The starting design is a 93-residue helical minibinder aimed at a bacterial toxin of the PemK/MazF family, part of a type II toxin-antitoxin system. All structures and binding outcomes here are computational estimates, and none has been measured.

Target sequence: MKTGDIILIPFPFAEYTNRKVRPSVLVCLTKDKYKDLVVSAISSVVPDRLNENEILIRPDKTNNLRTESVIKVDRIVPVKAEDVIANIGELNKDDLAKFKRKFKNLIDE

Starting binder: PESEARRKIKEFKEYAEKEKEAAKKKDPVLARKYQKMVLLLDYILGGEDDSDEELERYFVNSLSLALGINEEDMLKAYKNPPYFEKLVKKALQ

Co-folded model of the target and the binder:
């Protein structure tokens, strides 16, 4: 697993909906004994207007997403390694570069 | 009528559900691995307008990566349900 991998994770509050998984972008693994995942959420709800922390991504052969989606760079979620459903792909080079740039910018403002 | 690819993938999901239930009490770690496969296969089936070729590609690519099985063997498994079951049992042990 590496930065930019597309990770299927449990959908938060799965008991309240019948949707069970969602994709996310791997940022890193924790450096402790647990080696949990730090991810940015991906949403299939595409807003009319993207904010500066949102990246529009389209399904392609490398990411294996099912529908046009938005990476929410600042929706950062820790995920236990045991809760990972699957690694299904990775961001292409251009989307990865954009993700890294926007993620770094979170610290600056 | 449902496409042949969708029917095949649903049958693979049914296999994984049966193995999950069989392992549930005796081997909860294995049951959880099969549940993850069920959820992955549901995610693949979530596309509405996918052609049979697209579904086969999503299946092969996603399960190859998820199970650590090369794409050539996963394609053979897609075409041969008994072989799929053999590969999955080995990979999830």
């Amino acid at each position: 697993m590496k930065t930019g991998d597309i990770i299927l994770i449990p959908f938060p509050f799965a008991e309240y909906t019948n949707r069970k998984v969602r994709p996310s972008v791997l940022v890193c693994l924790t450096k402790d004994k647990y080696k949990d995942l730090v991810v940015s959420a991906i949403s299939s709800v595409v807003p009319d207007r993207l904010n500066e922390n949102e990246i529009l991504i389209r399904p392609d052969k490398t990411n294996n997403l099912r529908t046009e989606s938005v990476i929410k760079v600042d929706r950062i979620v820790p995920v236990k390694a045991e809760d990972v459903i699957a690694n299904i792909g990775e961001l292409n080079k251009d989307d990865l570069a954009k993700f890294k740039r926007k993620f770094k910018n979170l610290i600056d403002e | 009528p449902e496409s042949e690819a969708r029917r095949k993938i649903k049958e693979f999901k049914e296999y994984a559900e049966k193995e999950k239930e069989a392992a549930k009490k005796k081997d909860p770690v294995l049951a959880r691995k099969y549940q993850k496969m069920v959820l992955l296969l549901d995610y693949i089936l979530g596309g509405e307008d996918d052609s049979d070729e697209e579904l086969e590609r999503y299946f092969v690519n996603s399960l190859s990566l998820a199970l650590g099985i090369n794409e050539e063997d996963m394609l053979k498994a897609y075409k041969n349900p008994p072989y799929f079951e053999k590969l999955v049992k080995k990979a999830l042990q």

The binder meets the toxin with its second and third helices. On helix 2, R32 and K36 engage the target's E82 to I85 segment, while L39, L40 and Y43 cover a hydrophobic strand surface made of target L8, V21, I85, A86 and I88. On helix 3, R57 and Y58 lean on target loop residues K61 and R66, and L65 lies across target N87 to G89. Each variant is built from the best design so far, the incumbent, and compared with it.

## Variant 1: L40I

Binder L40, on helix 2, rests against target A86. With L40I, the binder appears in the prediction to bind the target less tightly, so leucine stays. The variant cannot be placed on the target with confidence, which leaves no new contacts to interpret. Isoleucine branches closer to the backbone and may fit this helical position less well, but that is a guess.

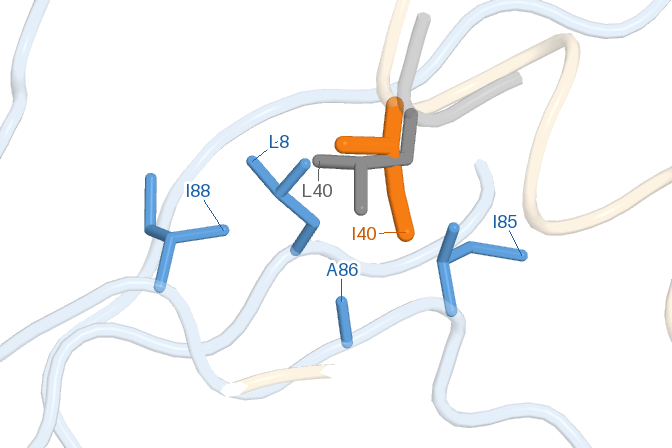
L40I near target L8, I85, A86 and I88, with the old side chain in gray, the new one in orange and target residues in blue. These views use one predicted model apiece and draw its polar contacts as dashes; only those that persist from model to model count as bonds in the text.

## Variant 2: N61L

Binder N61, on helix 3, only grazes target K61 and N64. N61L likely makes the modelled binder looser than the incumbent, and it is dropped. The leucine just brushes target N64. Binder Y58 gains a hydrogen bond to that residue's backbone, but binder Y43 and L65 lose their packing against target R66 and N87, respectively. The cost may come from these shifts in the neighbours.

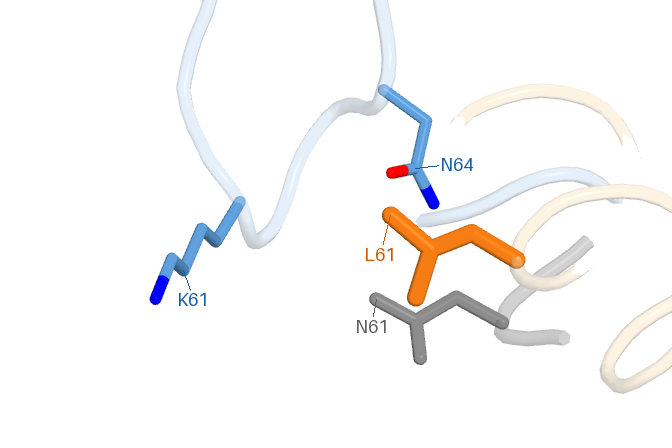
N61L beside target K61 and N64.

## Variant 3: R32Y

Binder R32, on helix 2, lies against target E82, hydrogen bonds to its backbone and forms a salt bridge with target D83. R32Y may leave the binder about equal to the incumbent in predicted binding, and it is not kept. The tyrosine hydrogen bonds to target D83, which perhaps makes up for the arginine's contacts, unless they were worth little to begin with.

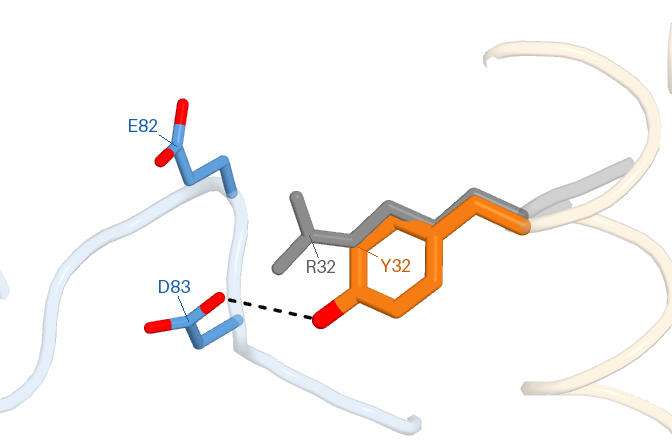
R32Y beside target E82 and D83.

## Variant 4: L65R

Binder L65, on helix 3, sits against the target strand at N87, I88 and G89. Provided L65R is present, the binder's hold on the target is predicted to tighten greatly, and this variant becomes the incumbent.

The arginine keeps the leucine's packing and extends it to target E90. It also forms salt bridges with target D5 and E90, and hydrogen bonds to target N87 and the G89 backbone. Nearby, binder S62 settles against target I88, and binder A66 makes a backbone-to-backbone hydrogen bond with target N87. The likely explanation is that arginine's long hydrocarbon stem does the leucine's job while its charged tip reaches acidic partners that leucine cannot use. That seems to outweigh having the target's positive K2 close by.

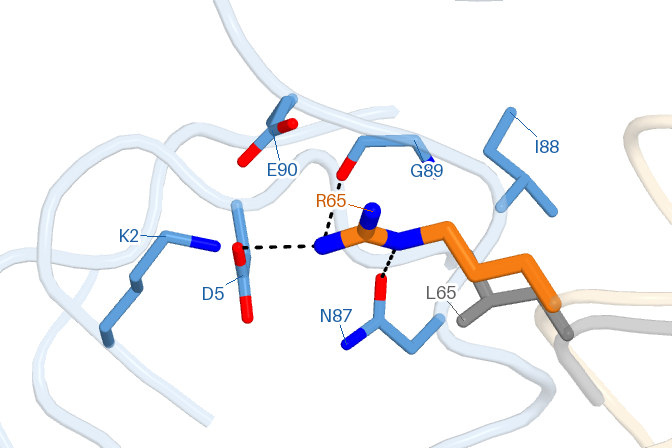
L65R among target K2, D5, N87, I88, G89 and E90.

## Variant 5: K36F

Binder K36, on helix 2, hydrogen bonds to the backbone of target E82 and V84 and lies against V84 and I85. Carrying K36F, the binder is probably no different from the incumbent in computed affinity, so lysine stays. The ring gives up the hydrogen bonds and covers target D83, V84 and I85. Binder L39 also picks up target N18, and binder Y43 bonds to the backbone of target R66. These gains may roughly balance the loss.

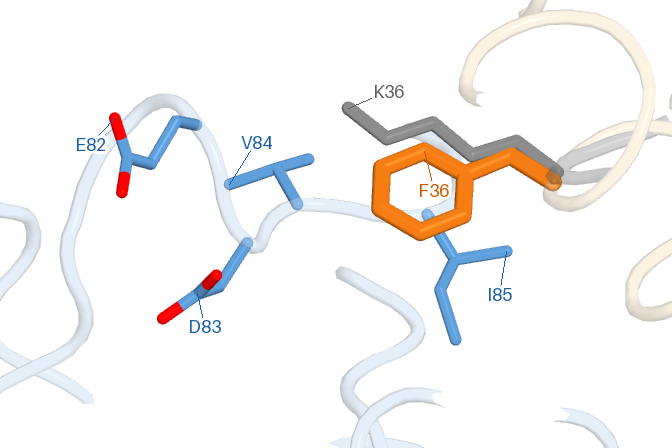
K36F against target E82, D83, V84 and I85.

## Variant 6: G47P

Binder G47, in the loop after helix 2, makes only glancing contact with target R66. With G47P, the modelled binder appears to bind about as tightly, and the incumbent stands. Proline has no lasting contact with the target, though binder E48 and the Y43 backbone gain contacts with target R66. The loop can apparently accept a much stiffer residue without profiting from it.

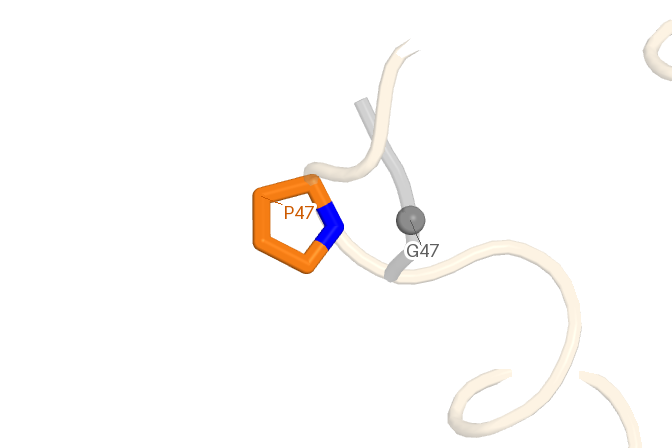
G47P, with the old binder laid onto the new pose and no target residue close enough to draw.

## Variant 7: K25G

Binder K25, on helix 1, has no consistent contact with the target. K25G likely makes the binder neither tighter nor looser in the prediction, and it is not carried forward. Glycine makes no contact either, and the only gain is some packing of binder R32 against target E82. Glycine generally destabilizes helices, so an unchanged binding estimate need not mean an equally stable fold.

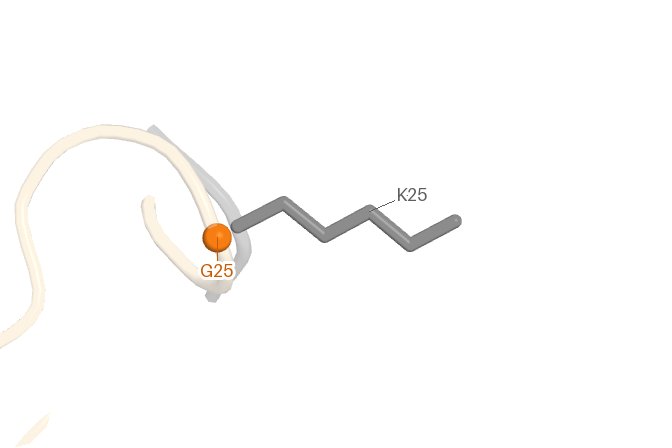
K25G, with no target residue near enough to be shown.

## Variant 8: D50L

Binder D50, in the loop between helices 2 and 3, forms a salt bridge with target R66. D50L may render the modelled binder less potent at binding than the incumbent, and it is set aside. Leucine hardly reaches target R66. The backbone hydrogen bonds from binder I44 to target R66 and from binder A66 to target N87 disappear, as does the packing of binder R65 on target E90, while the binder's Y43 backbone gains a bond to target R66. The penalty could reflect the disturbance around binder R65 more than the missing salt bridge.

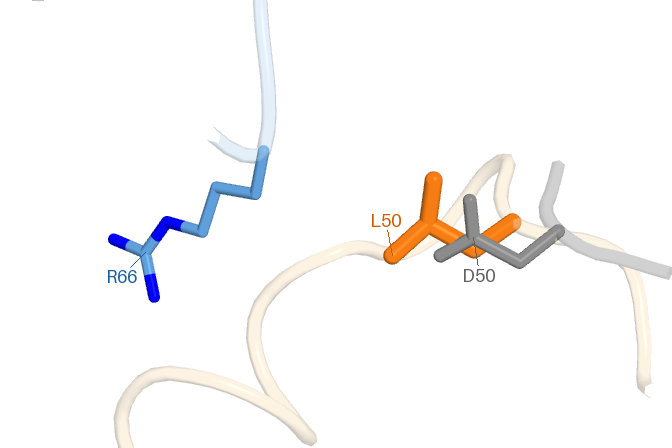
D50L beside target R66.

## Variant 9: Y58L

Binder Y58, on helix 3, leans on target loop residues N64 and R66. Provided Y58L is present, the binder's hold is expected to tighten, and the new incumbent carries both L65R and Y58L. Leucine touches the same target residues, while binder Y43 gains hydrogen bonds with target R66, through its own backbone and to the target's. A smaller side chain may let the target loop settle better against helix 2.

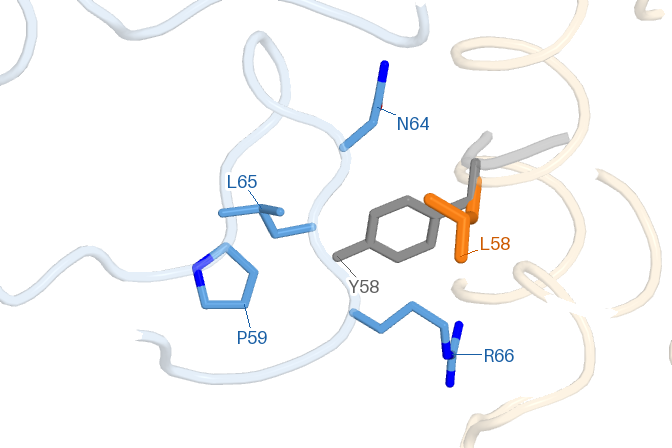
Y58L near target P59, N64, L65 and R66.

## Variant 10: Y43R

Binder Y43, on helix 2, nestles against target L8, V21, R66 and I88, besides hydrogen bonding with R66. Carrying Y43R, the binder is predicted to be far weaker than the incumbent, so tyrosine stays.

Arginine still reaches target L8, V21 and R66 and bonds to the N64 backbone, but it loses I88 and the hydrogen bonds with R66. Binder L40 also comes off target A86, and binder S62 off target I88. A charged, flexible side chain probably makes a poor substitute for a ring on this largely hydrophobic patch.

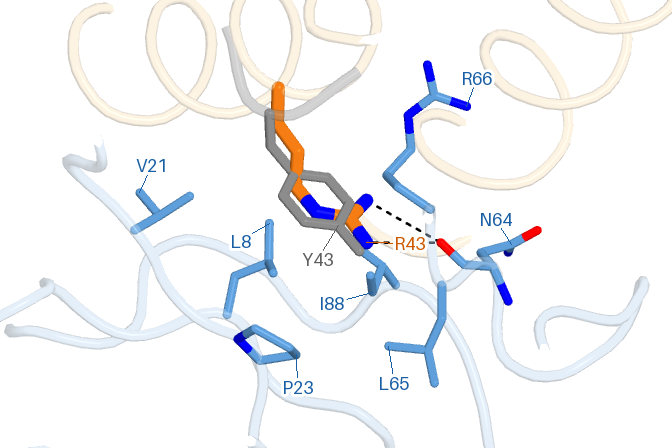
Y43R among target L8, V21, N64, R66 and I88.

## Variant 11: R32N

In the incumbent, binder R32 bonds to the backbone of target E82 and pairs with target D83. With R32N, the binder appears to bind about as tightly in the model, and arginine is retained. The shorter asparagine only skims target E82 and replaces neither interaction. Taken with R32Y, this suggests the salt bridge contributes little, as is common when water competes for the charges.

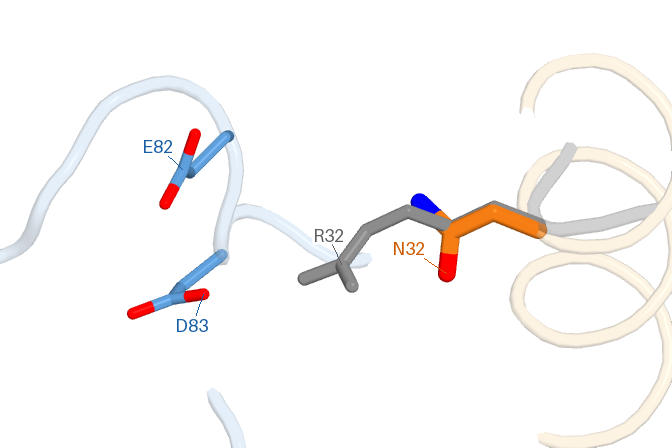
R32N beside target E82 and D83.

## Variant 12: D50T

Binder D50 still has its salt bridge with target R66. D50T likely leaves predicted binding neither tighter nor looser, and the incumbent is unchanged. Threonine finds no stable partner on the target, and the binder's I44 backbone loses its hydrogen bond to target R66. In this background, both that bond and the salt bridge seem dispensable.

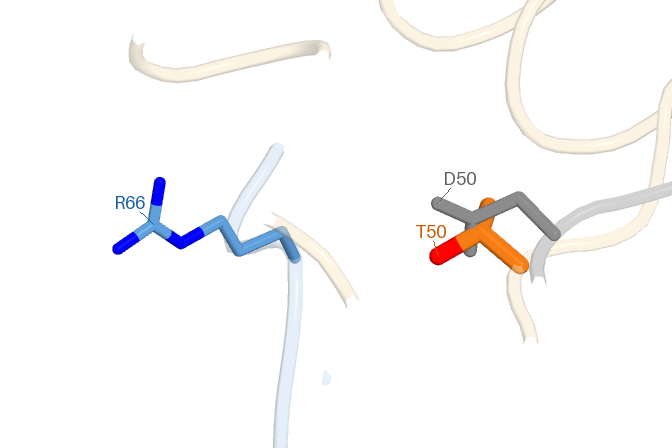
D50T near target R66.

## Variant 13: Y43Q

The ring of binder Y43 spans target L8, V21, R66 and I88. Y43Q may render the binder less potent at binding, as computed, and it is dropped. Glutamine keeps only the packing with target L8 and the hydrogen bond from its own backbone to target R66. Since glutamine is neutral, the result suggests that losing the ring's coverage is costly even when no charge is introduced.

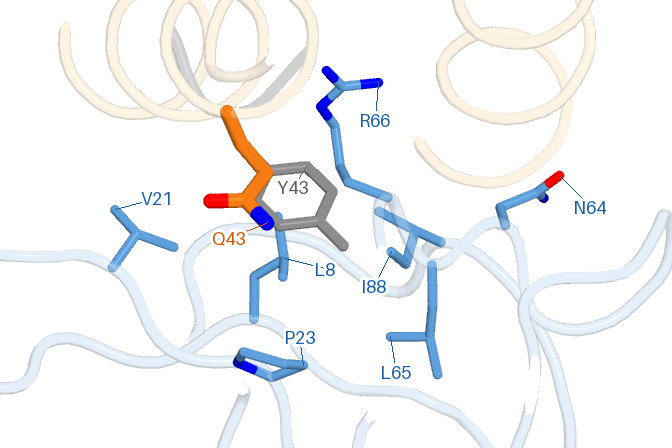
Y43Q among target L8, V21, R66 and I88.

## Variant 14: D50Y

Here binder D50, the loop partner of target R66, becomes an aromatic residue. With D50Y in place, the binder's grip is expected to stay about the same, and the mutation is not kept. Tyrosine lies against target R66 and hydrogen bonds to the backbone of target L65 and R66. Meanwhile binder L40 loses target A86, and binder I44 loses its backbone bond to target R66. The new contacts may simply offset the old ones.

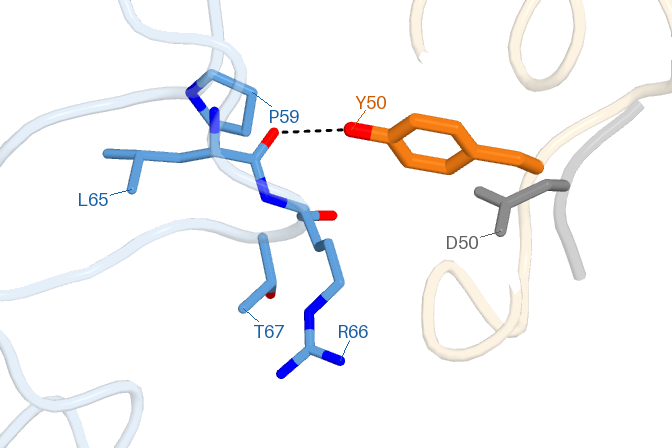
D50Y near target P59, L65, R66 and T67.

## Variant 15: Y43V

Binder Y43 links the target's L8, V21 and I88 patch to its R66 loop. Carrying Y43V, the modelled binder is probably weaker than the incumbent, which stays. Valine reaches only target L8, and binder S62 loses target I88, although binder N61 gains a hydrogen bond to target N64. Hydrophobicity alone seems insufficient here, since valine lacks both tyrosine's reach and its hydroxyl.

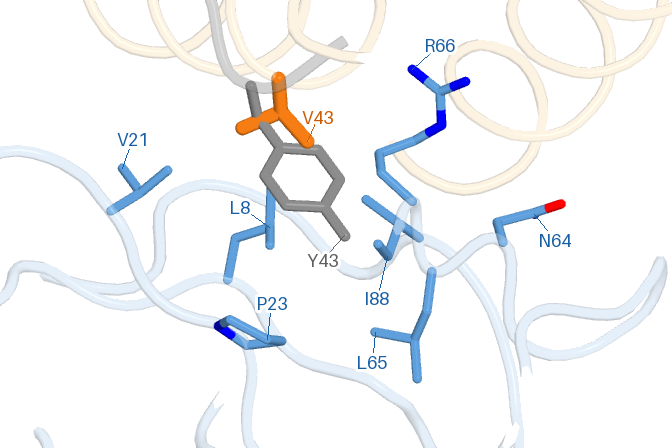
Y43V among target L8, V21, N64, R66 and I88.

## Variant 16: D50A

D50A trims binder D50 to a methyl group, removing the carboxylate that pairs with target R66. With this mutation, the binder appears to bind about as tightly in the prediction, and the incumbent stands. Alanine has no persistent target contact, and the contacts of binder L40 with target A86 and of the binder's I44 backbone with target R66 are lost. As with threonine, the design seems able to do without the charge.

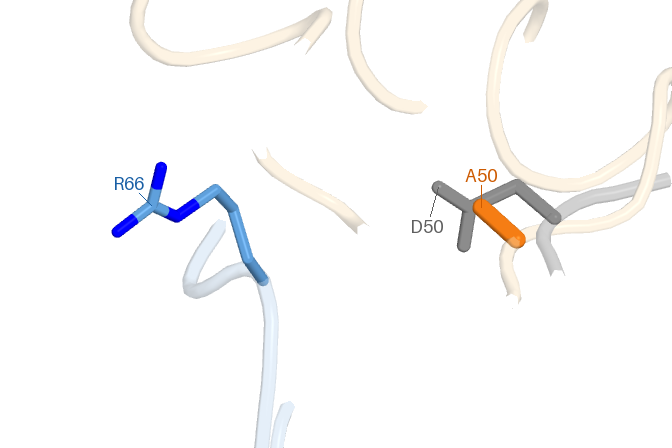
D50A near target R66.

## Variant 17: L39I

Binder L39, on helix 2, rests on target K20, V21 and I85. L39I likely makes the binder looser in the model, so leucine is kept. Isoleucine holds on to target V21 and I85 but loses K20. The two side chains are the same size, so shape is the probable cause: leucine carries its branch farther from the helix.

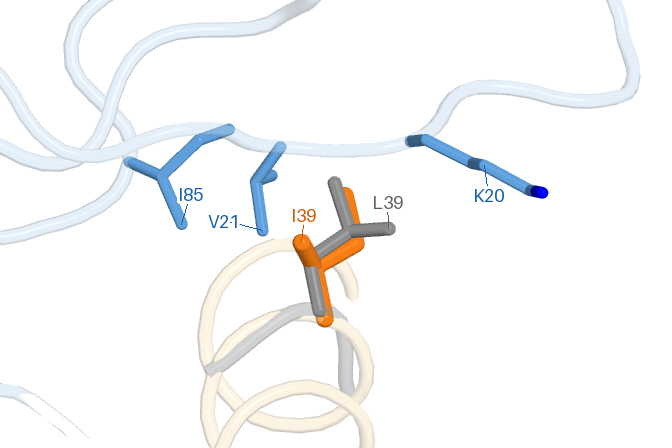
L39I against target K20, V21 and I85.

## Variant 18: D50L

Binder D50, salt bridged to target R66, is again changed to leucine, now with Y58L present. D50L may render this binder more potent in predicted binding, and the variant becomes the incumbent.

Leucine again only grazes target R66, while binder L40 loses target A86 and binder I44 loses its backbone bond to target R66. These contacts do not explain the gain. This time, however, the contacts of binder R65 and A66 survive. Y58L is the only sequence difference from variant 8, which suggests that the effect of position 50 depends on what sits at 58.

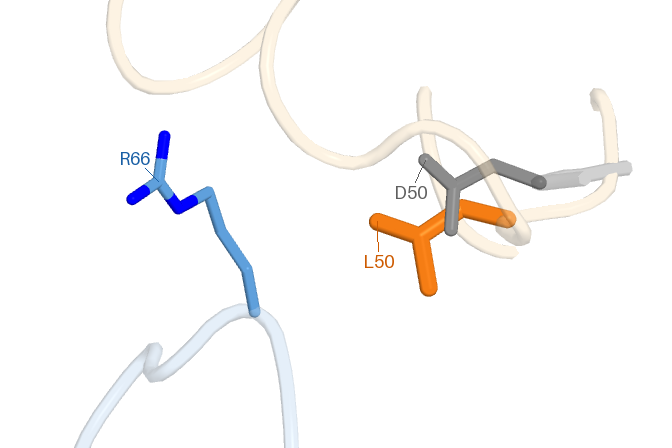
D50L shown with target R66.

## The best design and what the target wants

The best design is variant 18, which carries D50L, Y58L and L65R. It is predicted to bind far more tightly than the start, with a confidently modelled interface.

Final binder: PESEARRKIKEFKEYAEKEKEAAKKKDPVLARKYQKMVLLLDYILGGEDLSDEELERLFVNSLSRALGINEEDMLKAYKNPPYFEKLVKKALQ

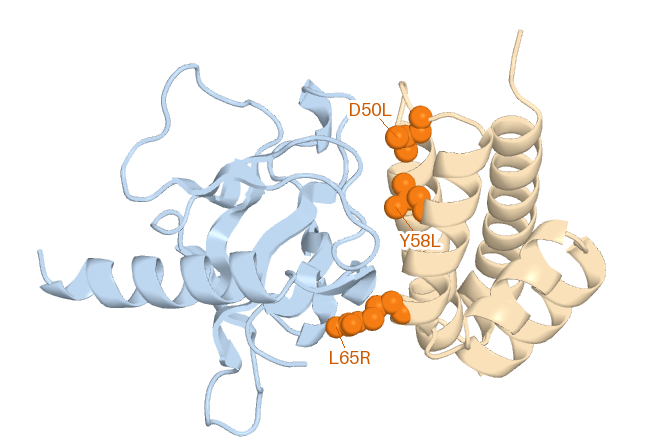
The whole final complex, with the target in pale blue, the binder in pale orange and the side chains that differ from the start as orange spheres.

The predictions favor an interface carried by binder positions 43 and 65. At 43 they favor tyrosine, whose ring covers target L8, V21 and I88 while the residue hydrogen bonds to the target's R66 loop. At 65 they favor arginine, long enough to lie along target N87 to E90 and positive enough to pair with D5 and E90. Leucine is preferred over isoleucine at binder 39 and 40, and over tyrosine at 58. Leucine at binder 50 is favored only alongside L58, so a rejected mutation can deserve another look once its background changes.

Binder positions 25, 32, 36 and 47 tolerate the substitutions tried, with no predicted gain. What the predictions advise against is leucine at 61, isoleucine at 39 or 40, and a smaller side chain at 43 or, worst of all, arginine there.